Student: What surface does this antibody Fv cover on its target, a ubiquitin-like domain-containing protein from Nepetoideae?

Target: MEGRATTSGKSRLDQPLQHKTVVAIKSQDGDTAYYRVEREKKIGVLLSIYCKGRNIKKSDVTFIHDGVRIQPTKTFIQLGIKDGDEIDAMVHQNGGGYLC

Starting design: VH: DVQLQESGPSLVKPSQTLSLTCSVTGDSIDLYIWSWIRKFPGNRLEYMGYVLDKKFYYYNPSLKSRISITRDTSKNQYYLDLNSVTTEDTATYYCANGRAQYWGQGTLVTVSA VL: DIVLTQSPATLSVTPGNSVSLSCRASQSVGHRLHWYQQKSHESPRLLIKYSNTRESGIPSRFSGSGSGTDFTLSINSVETEDFGMYFCQQNYYSPYTFGGGTKLEIK

Structure prediction before any mutation:
Amino acid sequence: MEGRATTSGKSRLDQPLQHKTVVAIKSQDGDTAYYRVEREKKIGVLLSIYCKGRNIKKSDVTFIHDGVRIQPTKTFIQLGIKDGDEIDAMVHQNGGGYLC
Amino acid sequence: DVQLQESGPSLVKPSQTLSLTCSVTGDSIDLYIWSWIRKFPGNRLEYMGYVLDKKFYYYNPSLKSRISITRDTSKNQYYLDLNSVTTEDTATYYCANGRAQYWGQGTLVTVSA
Amino acid sequence: DIVLTQSPATLSVTPGNSVSLSCRASQSVGHRLHWYQQKSHESPRLLIKYSNTRESGIPSRFSGSGSGTDFTLSINSVETEDFGMYFCQQNYYSPYTFGGGTKLEIK
Repeated sequence: MEGRATTSGKSRLDQPLQHKTVVAIKSQDGDTAYYRVEREKKIGVLLSIYCKGRNIKKSDVTFIHDGVRIQPTKTFIQLGIKDGDEIDAMVHQNGGGYLC
Repeated sequence: DVQLQESGPSLVKPSQTLSLTCSVTGDSIDLYIWSWIRKFPGNRLEYMGYVLDKKFYYYNPSLKSRISITRDTSKNQYYLDLNSVTTEDTATYYCANGRAQYWGQGTLVTVSA
Repeated sequence: DIVLTQSPATLSVTPGNSVSLSCRASQSVGHRLHWYQQKSHESPRLLIKYSNTRESGIPSRFSGSGSGTDFTLSINSVETEDFGMYFCQQNYYSPYTFGGGTKLEIK
């Protein structure tokens, strides 16, 4: 199941798509969702959209980009997340003890 | 300029616990995932697992009940404990950052009576 | 478990020639296929991430291609420092796995 960010409507003269970036969030089972984002925005909004769309509590998941735990208060620019980059979603499971 | 270095015994007896330390310099370990990878004789690599914190970690299922990966941010170190070793655990053990971009030099651990 | 099959096991080449190394996955790993080099007495280093993206500092003679199950590492005009082992690795499905390696050696 994929979530989507809708590109905001702007005049072509403003070239709003030059500031848009496509990022993916991938779970360890291979489920991948693609989003269009504005790089100057805080990533926490996207992470909340992902969690809500999958009915996952924020406390039961962590997000990793390029081996680094994502701080939700950072922007995509501050995190160095570029067009086409993937974010790993790791879901904690109670009982049994280990996530994959 | 992140650097990693493995330390620990080079010889462990069967049934004992293999304990290794990875010392990290050039960055704090607090925000990253940190991995252990081993290379067996014959050039076979195995991803053993990683640690982020007490809640989020990964252990290779082939090792699941025997492996523990922990960290100590005050010492900027993370650790491998592998219980109940056999001669099949003889390998070169590497610590690496989560992207496996930076690797330690590797330490050969031999499991022998 | 995803099995990564690398071929050939050994590749002999004269410096200056170009080569291609193959990695085949037992099921699709998307573009989550990474290439490592390990020279004698050194630790592995990451060459190519996500099938086709060179890691910073890697010479442009290295390139990667492929997606899904079939992947290629290409070395244009092999240099003497390129001899050693090459491994592919996937992190699409747990457990993460490595290929068995290709030894690149001087002919």

Tutor: It covers several strands and adjoining loops. The heavy chain (HC) meets Thr62, Ile64 and the loop from Asp66 to Arg69, while the light chain (LC) meets Lys26, Gln28, Glu86 and Asp88. Residues without HC or LC are the target's, and numbering is sequential along each chain. Every structure and outcome here is computed, not measured.

Student: HC Asp53 forms a salt bridge with Arg69, and HC Arg99 with Asp66. Do HC Asp53 to Phe and HC Arg99 to Leu change binding at all?

Tutor: Not really, the prediction is neutral. Both new residues lie against the old partners, so packing may offset the lost bridges. The start remains the incumbent, our best so far.

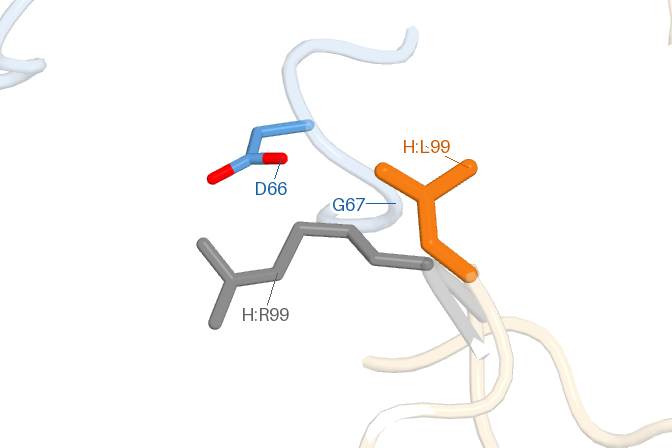
HC Arg99 to Leu near Asp66 and Gly67, with the old side chain gray, the new orange and target residues blue. In every panel, a dashed line is a polar contact in that particular model; some don't hold up in repeat predictions, and the text doesn't count them.

Student: HC Tyr50 grazes Gln28 and Met90; HC Phe56 covers Asp60, Val61, Thr62 and His92. Is HC Tyr50 to His with HC Phe56 to Val the better binder?

Tutor: No, predicted comparable. The pose shifts, histidine skims Met90, and valine contacts Thr62 and Met90. The broad aromatic contact seems replaceable.

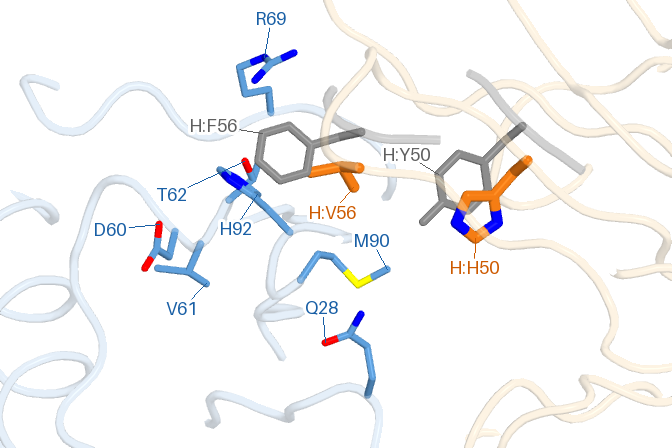
HC Tyr50 to His and HC Phe56 to Val, with Gln28, Thr62, Met90 and His92.

Student: I'm tempted to skip HC Tyr59 to Phe with LC His31 to Tyr, where neither original has a steady contact. Would I miss a better binder?

Tutor: No, it should bind about the same, probably because neither replacement engages the target either.

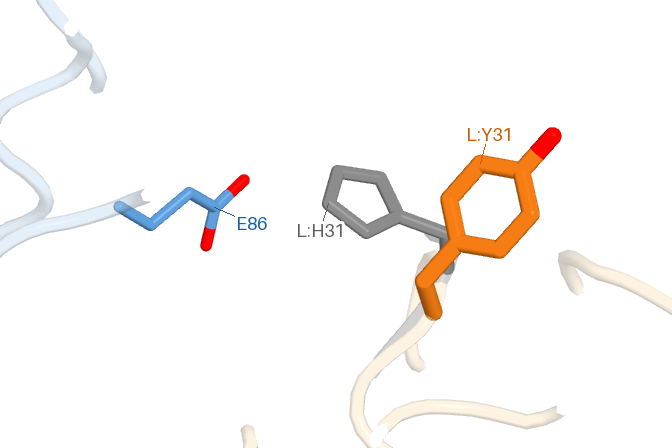
LC His31 to Tyr, with Glu86.

Student: HC Arg99 pairs with Asp66, and LC Ser94 has no firm partner. True or false: HC Arg99 to Ile with LC Ser94 to Gln costs binding.

Tutor: False; predicted binding is retained. Isoleucine lets go of Asp66, while glutamine rests on Gln28. Again, that salt bridge looks dispensable.

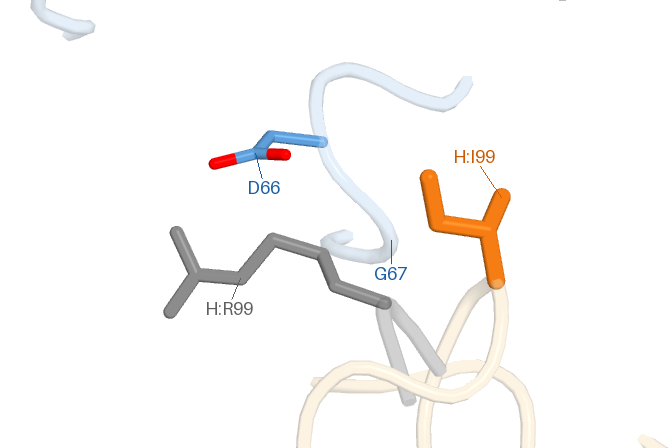
HC Arg99 to Ile, with Asp66 and Gly67.

Student: HC Leu31 makes a backbone hydrogen bond with Arg69. Could HC Leu31 to Asp weaken the interaction?

Tutor: Unlikely; it is predicted to strengthen it, and becomes the incumbent. Aspartate keeps that bond and adds a salt bridge to Arg69, so complementary charge is the likely reason.

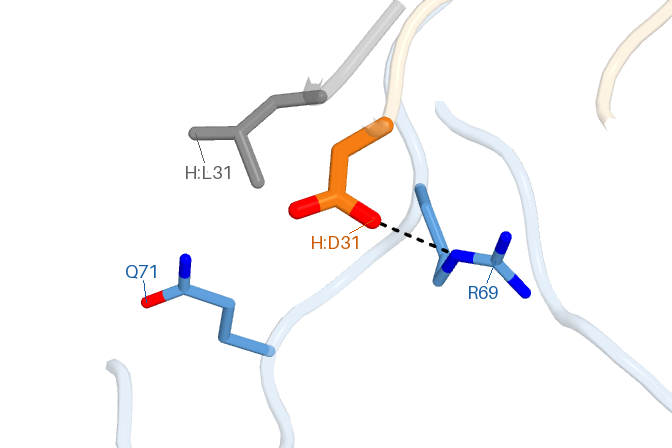
HC Leu31 to Asp, with Arg69 and Gln71.

Student: HC Asp30 has no stable contact, and LC Tyr93 leans on Asp29. HC Asp30 to Thr with LC Tyr93 to Leu: good idea or bad?

Tutor: Good idea; predicted affinity rises, and both carry forward. Threonine brushes Arg69 and leucine still meets Asp29, which hardly explains the gain or shows which edit supplies it.

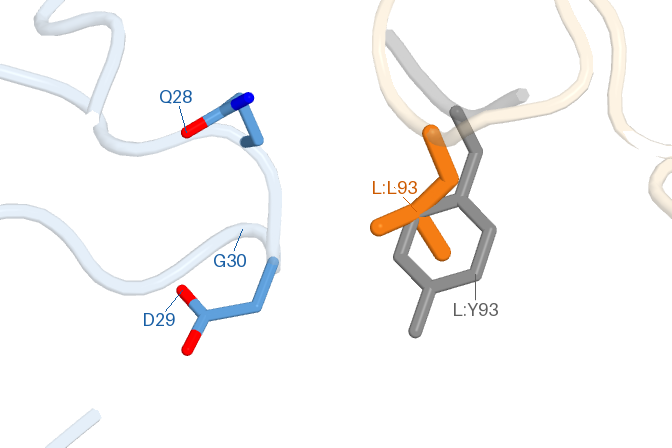
LC Tyr93 to Leu, with Gln28, Asp29 and Gly30.

Student: HC Ile33 touches Ile64 and bonds to Gly67's backbone; HC Leu52 touches Thr62 and Arg69. Do HC Ile33 to Leu and HC Leu52 to Tyr affect binding?

Tutor: Yes, they weaken it greatly in the prediction. Leucine keeps Ile64 and the backbone bond. Tyrosine hydrogen-bonds to Arg69, but HC Asp31 and HC Asp53 both lose their bridges to it. The ring may crowd that arginine.

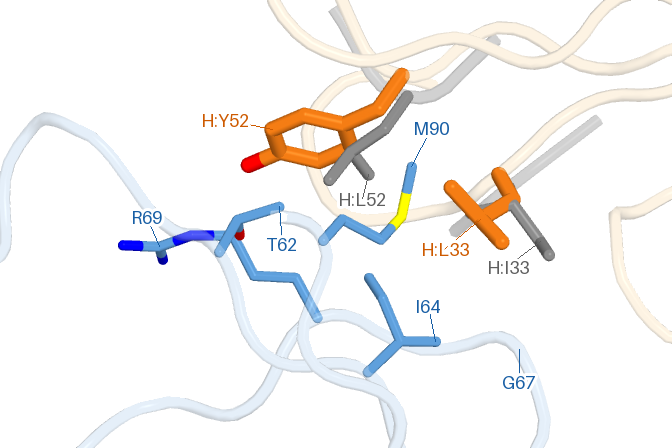
HC Ile33 to Leu and HC Leu52 to Tyr, with Thr62, Ile64, Gly67 and Arg69.

Student: HC Phe56 now spans Asp60 to Thr62, Met90 and His92, and HC Arg99 still bridges to Asp66. Is HC Phe56 to Leu with HC Arg99 to Ile the better binder?

Tutor: Yes, predicted better, making it the incumbent. Leucine settles on Thr62 and Met90, isoleucine just reaches Asp66, and the HC Tyr57 backbone bonds to Gln93. A compact side chain may seat this loop better, though neither edit is isolated.

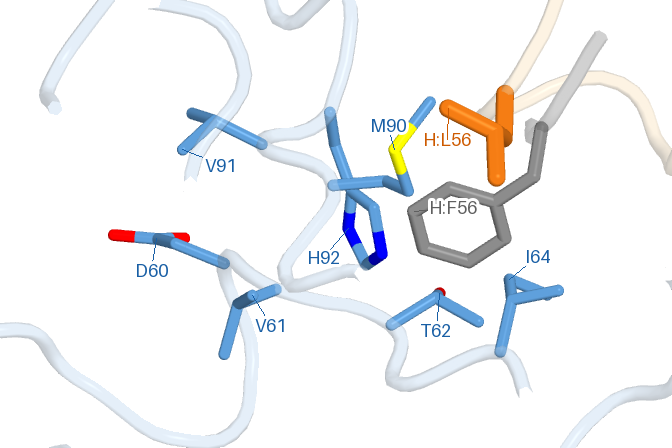
HC Phe56 to Leu, with Thr62, Met90 and His92.

Student: HC Ile33 sits on Ile64, and HC Leu56 on Thr62 and Met90. Would skipping HC Ile33 to Leu with HC Leu56 to Tyr mean missing a better binder?

Tutor: No, skip it; predicted binding declines. Leucine adds packing on Gly67 and tyrosine bonds to the backbones of Ser59 and Val61, but HC Tyr57 loses its bond to Gln93. The ring may unseat the loop despite its extra contacts.

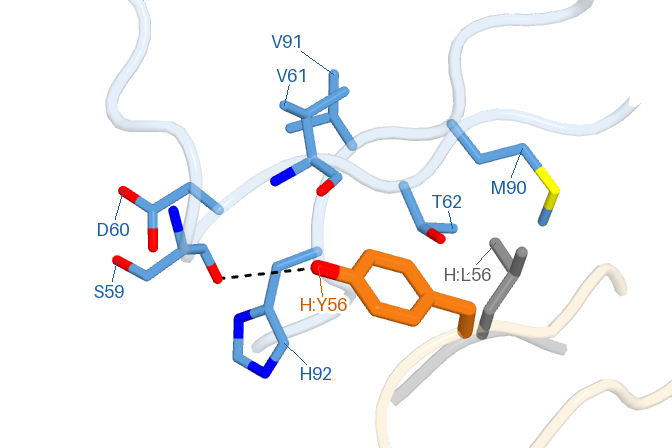
HC Leu56 to Tyr, with Ser59, Val61, Thr62 and Met90.

Student: LC Tyr92 lies against Lys26 and Gly30, its backbone bonded to Lys26. True or false: LC Tyr92 to Phe costs binding.

Tutor: False; modelled binding holds. Phenylalanine keeps those contacts, so the hydroxyl seems unnecessary. The incumbent stays.

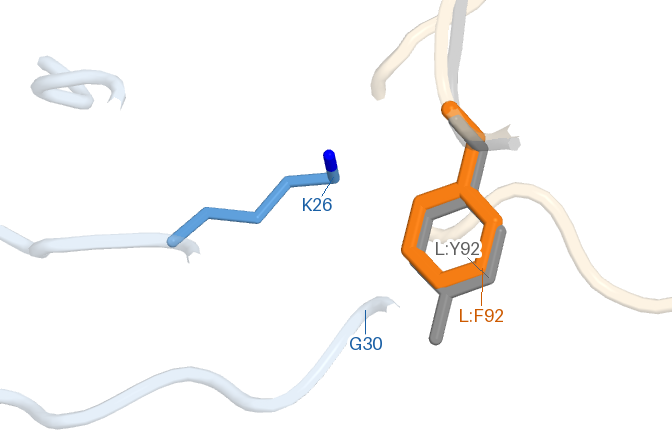
LC Tyr92 to Phe, with Lys26 and Gly30.

Student: HC Leu56 contacts Thr62 and Met90, while LC Tyr50 has no lasting partner. Could HC Leu56 to Lys with LC Tyr50 to Lys weaken the interaction?

Tutor: Yes, it is expected to. HC Lys56 hydrogen-bonds to Thr62 and LC Lys50 bridges to Asp66 and Asp85, yet the LC loses packing on Lys26 and Asp29. The new bonds may not repay those losses and the cost of shielding charges from water.

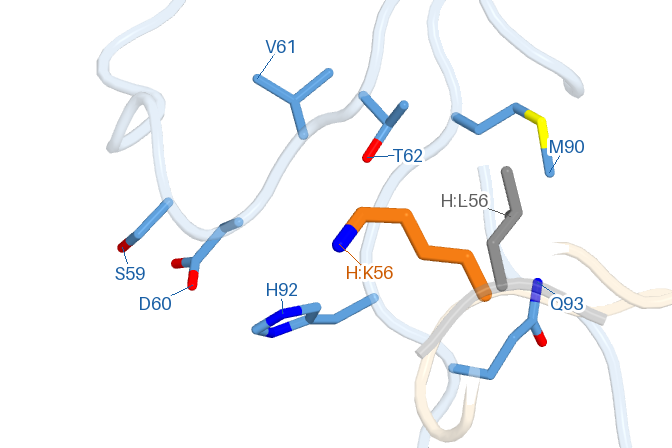
HC Leu56 to Lys, with Val61, Thr62, Met90 and His92.

Student: HC Ile99 skims Asp66, and LC Leu93 rests on Asp29. HC Ile99 to Val with LC Leu93 to Pro: good idea or bad?

Tutor: Bad idea; predicted binding drops sharply. Valine packs against Asp66, but proline leaves Asp29 and LC Tyr92 loses its backbone bond to Lys26. Proline's constrained backbone plausibly distorts that loop.

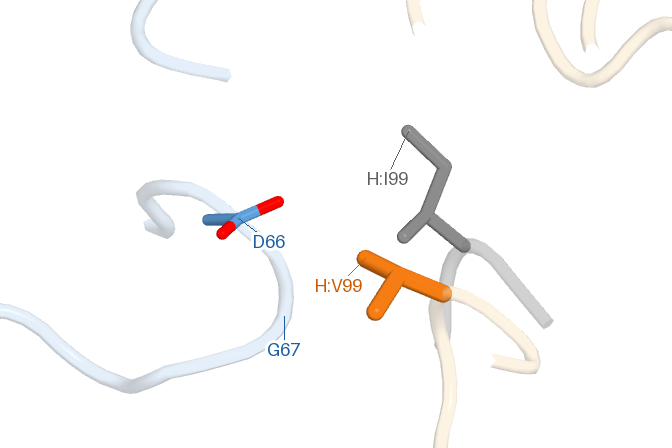
HC Ile99 to Val, with Asp66 and Gly67.

Student: HC Leu52 lies on Arg69, and LC Leu93 on Asp29. Do HC Leu52 to Phe and LC Leu93 to Phe do anything to binding?

Tutor: Yes, the computed weakening is large. Both rings keep those partners, but Arg69 loses its bonds to HC Thr30 and HC Asp53. As with tyrosine, a ring at HC position 52 may disturb the network around Arg69, though both came with a second edit.

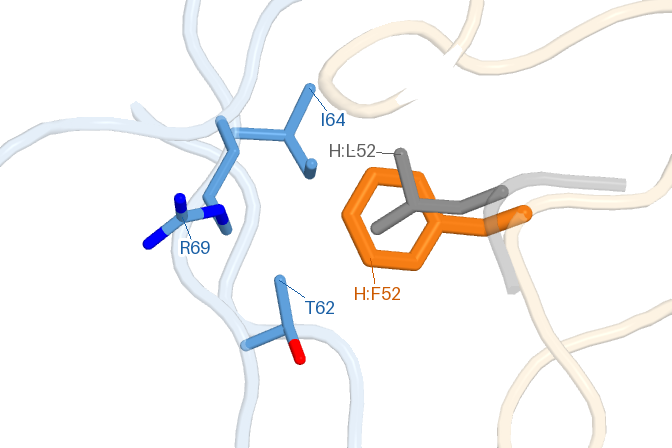
HC Leu52 to Phe, with Thr62, Ile64 and Arg69.

Student: HC Ile33 touches Ile64 and bonds to Gly67. Is HC Ile33 to Met the better binder?

Tutor: No, predicted comparable, so the incumbent stands. Methionine preserves both contacts, suggesting some latitude in hydrophobic shape.

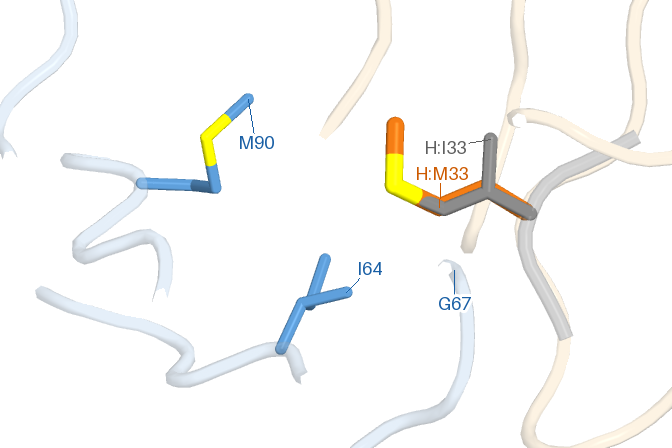
HC Ile33 to Met, with Ile64, Gly67 and Met90.

Student: HC Asp31 bridges to Arg69, and LC Tyr96 grazes Met90. Would I miss a better binder by dropping HC Asp31 to Asn with LC Tyr96 to Phe?

Tutor: No, drop it; predicted binding falls. Asparagine offers Arg69 hydrogen bonds but no charge, and phenylalanine makes no steady contact. That fits the earlier gain from aspartate, although the LC edit could contribute.

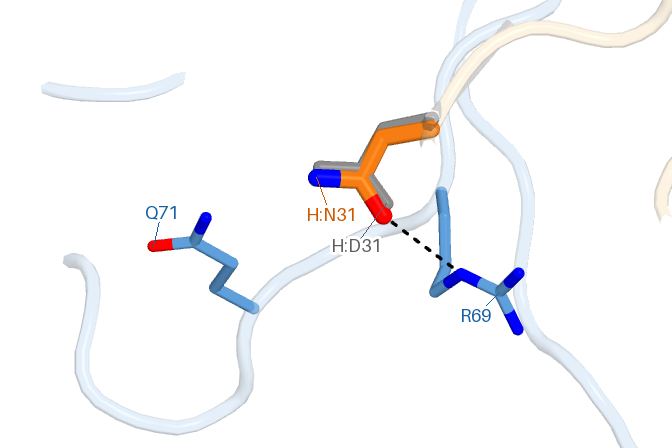
HC Asp31 to Asn, with Arg69 and Gln71.

Student: LC Tyr50 stays clear of steady contact, and LC Tyr92 covers Lys26 and Gly30. True or false: LC Tyr50 to Trp with LC Tyr92 to His costs binding.

Tutor: True, the prediction is weaker. Tryptophan only brushes Asp66, and histidine keeps Lys26 but loses Gly30. Its smaller, more polar ring may cover that patch poorly, or tryptophan may fit badly.

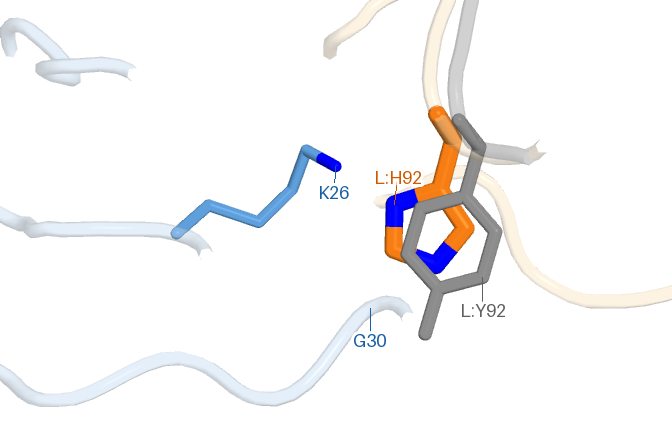
LC Tyr92 to His, with Lys26 and Gly30.

Student: HC Tyr32 rests on Val68, and HC Ile33 on Ile64. Could HC Tyr32 to Ser with HC Ile33 to Leu weaken the interaction?

Tutor: Unlikely; it should strengthen it, by prediction, and both edits are kept. Serine lightly touches Gly67 and Val68, while leucine reaches Ile64, Gly67 and Met90 and retains the backbone bond. This leucine also appeared in two weaker designs, so its value may depend on its partners, perhaps on room left by serine.

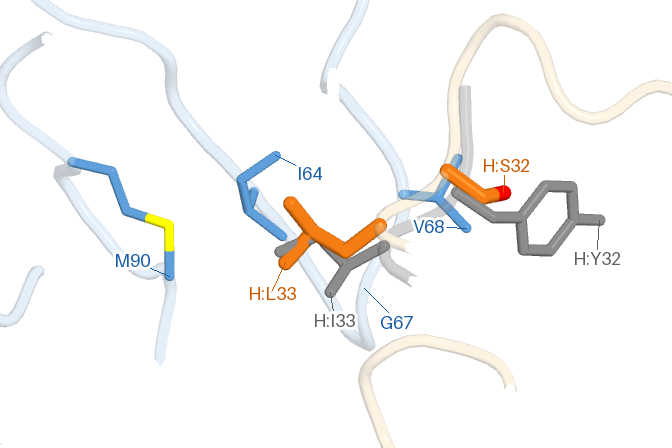
HC Tyr32 to Ser and HC Ile33 to Leu, with Ile64, Gly67, Val68 and Met90.

Student: Which design is best overall?

Tutor: That one, predicted to bind far better than the start, with a confidently modelled interface. It carries HC Thr30, Asp31, Ser32, Leu33, Leu56 and Ile99, plus LC Leu93.

Final design: VH: DVQLQESGPSLVKPSQTLSLTCSVTGDSITDSLWSWIRKFPGNRLEYMGYVLDKKLYYYNPSLKSRISITRDTSKNQYYLDLNSVTTEDTATYYCANGIAQYWGQGTLVTVSA VL: DIVLTQSPATLSVTPGNSVSLSCRASQSVGHRLHWYQQKSHESPRLLIKYSNTRESGIPSRFSGSGSGTDFTLSINSVETEDFGMYFCQQNYLSPYTFGGGTKLEIK

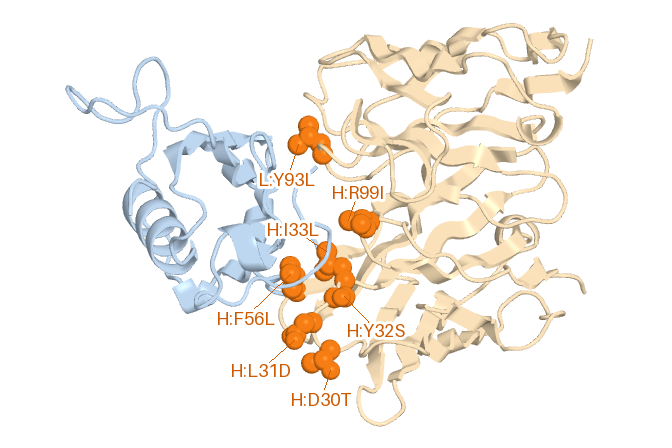
The final complex, with the target pale blue, the binder pale orange and side chains that differ from the start as orange spheres.

Student: So what does this target want from a binder?

Tutor: The predictions favor negative charge at HC position 31 facing Arg69, with HC Leu52 and HC Asp53 alongside. They favor aliphatic side chains at HC positions 33 and 56, covering Thr62, Ile64 and Met90, with little HC Ser32 next to HC Leu33. HC position 99 needs no positive charge.

They also favor tyrosine or phenylalanine at LC position 92 over Lys26 and Gly30, and LC Leu93 on Asp29, while LC Arg32 keeps its bridges to Glu86 and Asp88. The backbone bonds to Lys26, Gly67 and Arg69 look worth preserving.

Judging from paired edits, they disfavor rings at HC position 52, tyrosine or lysine at HC position 56, and proline at LC position 93. Above all, they warn against adding a contact that disrupts those already there.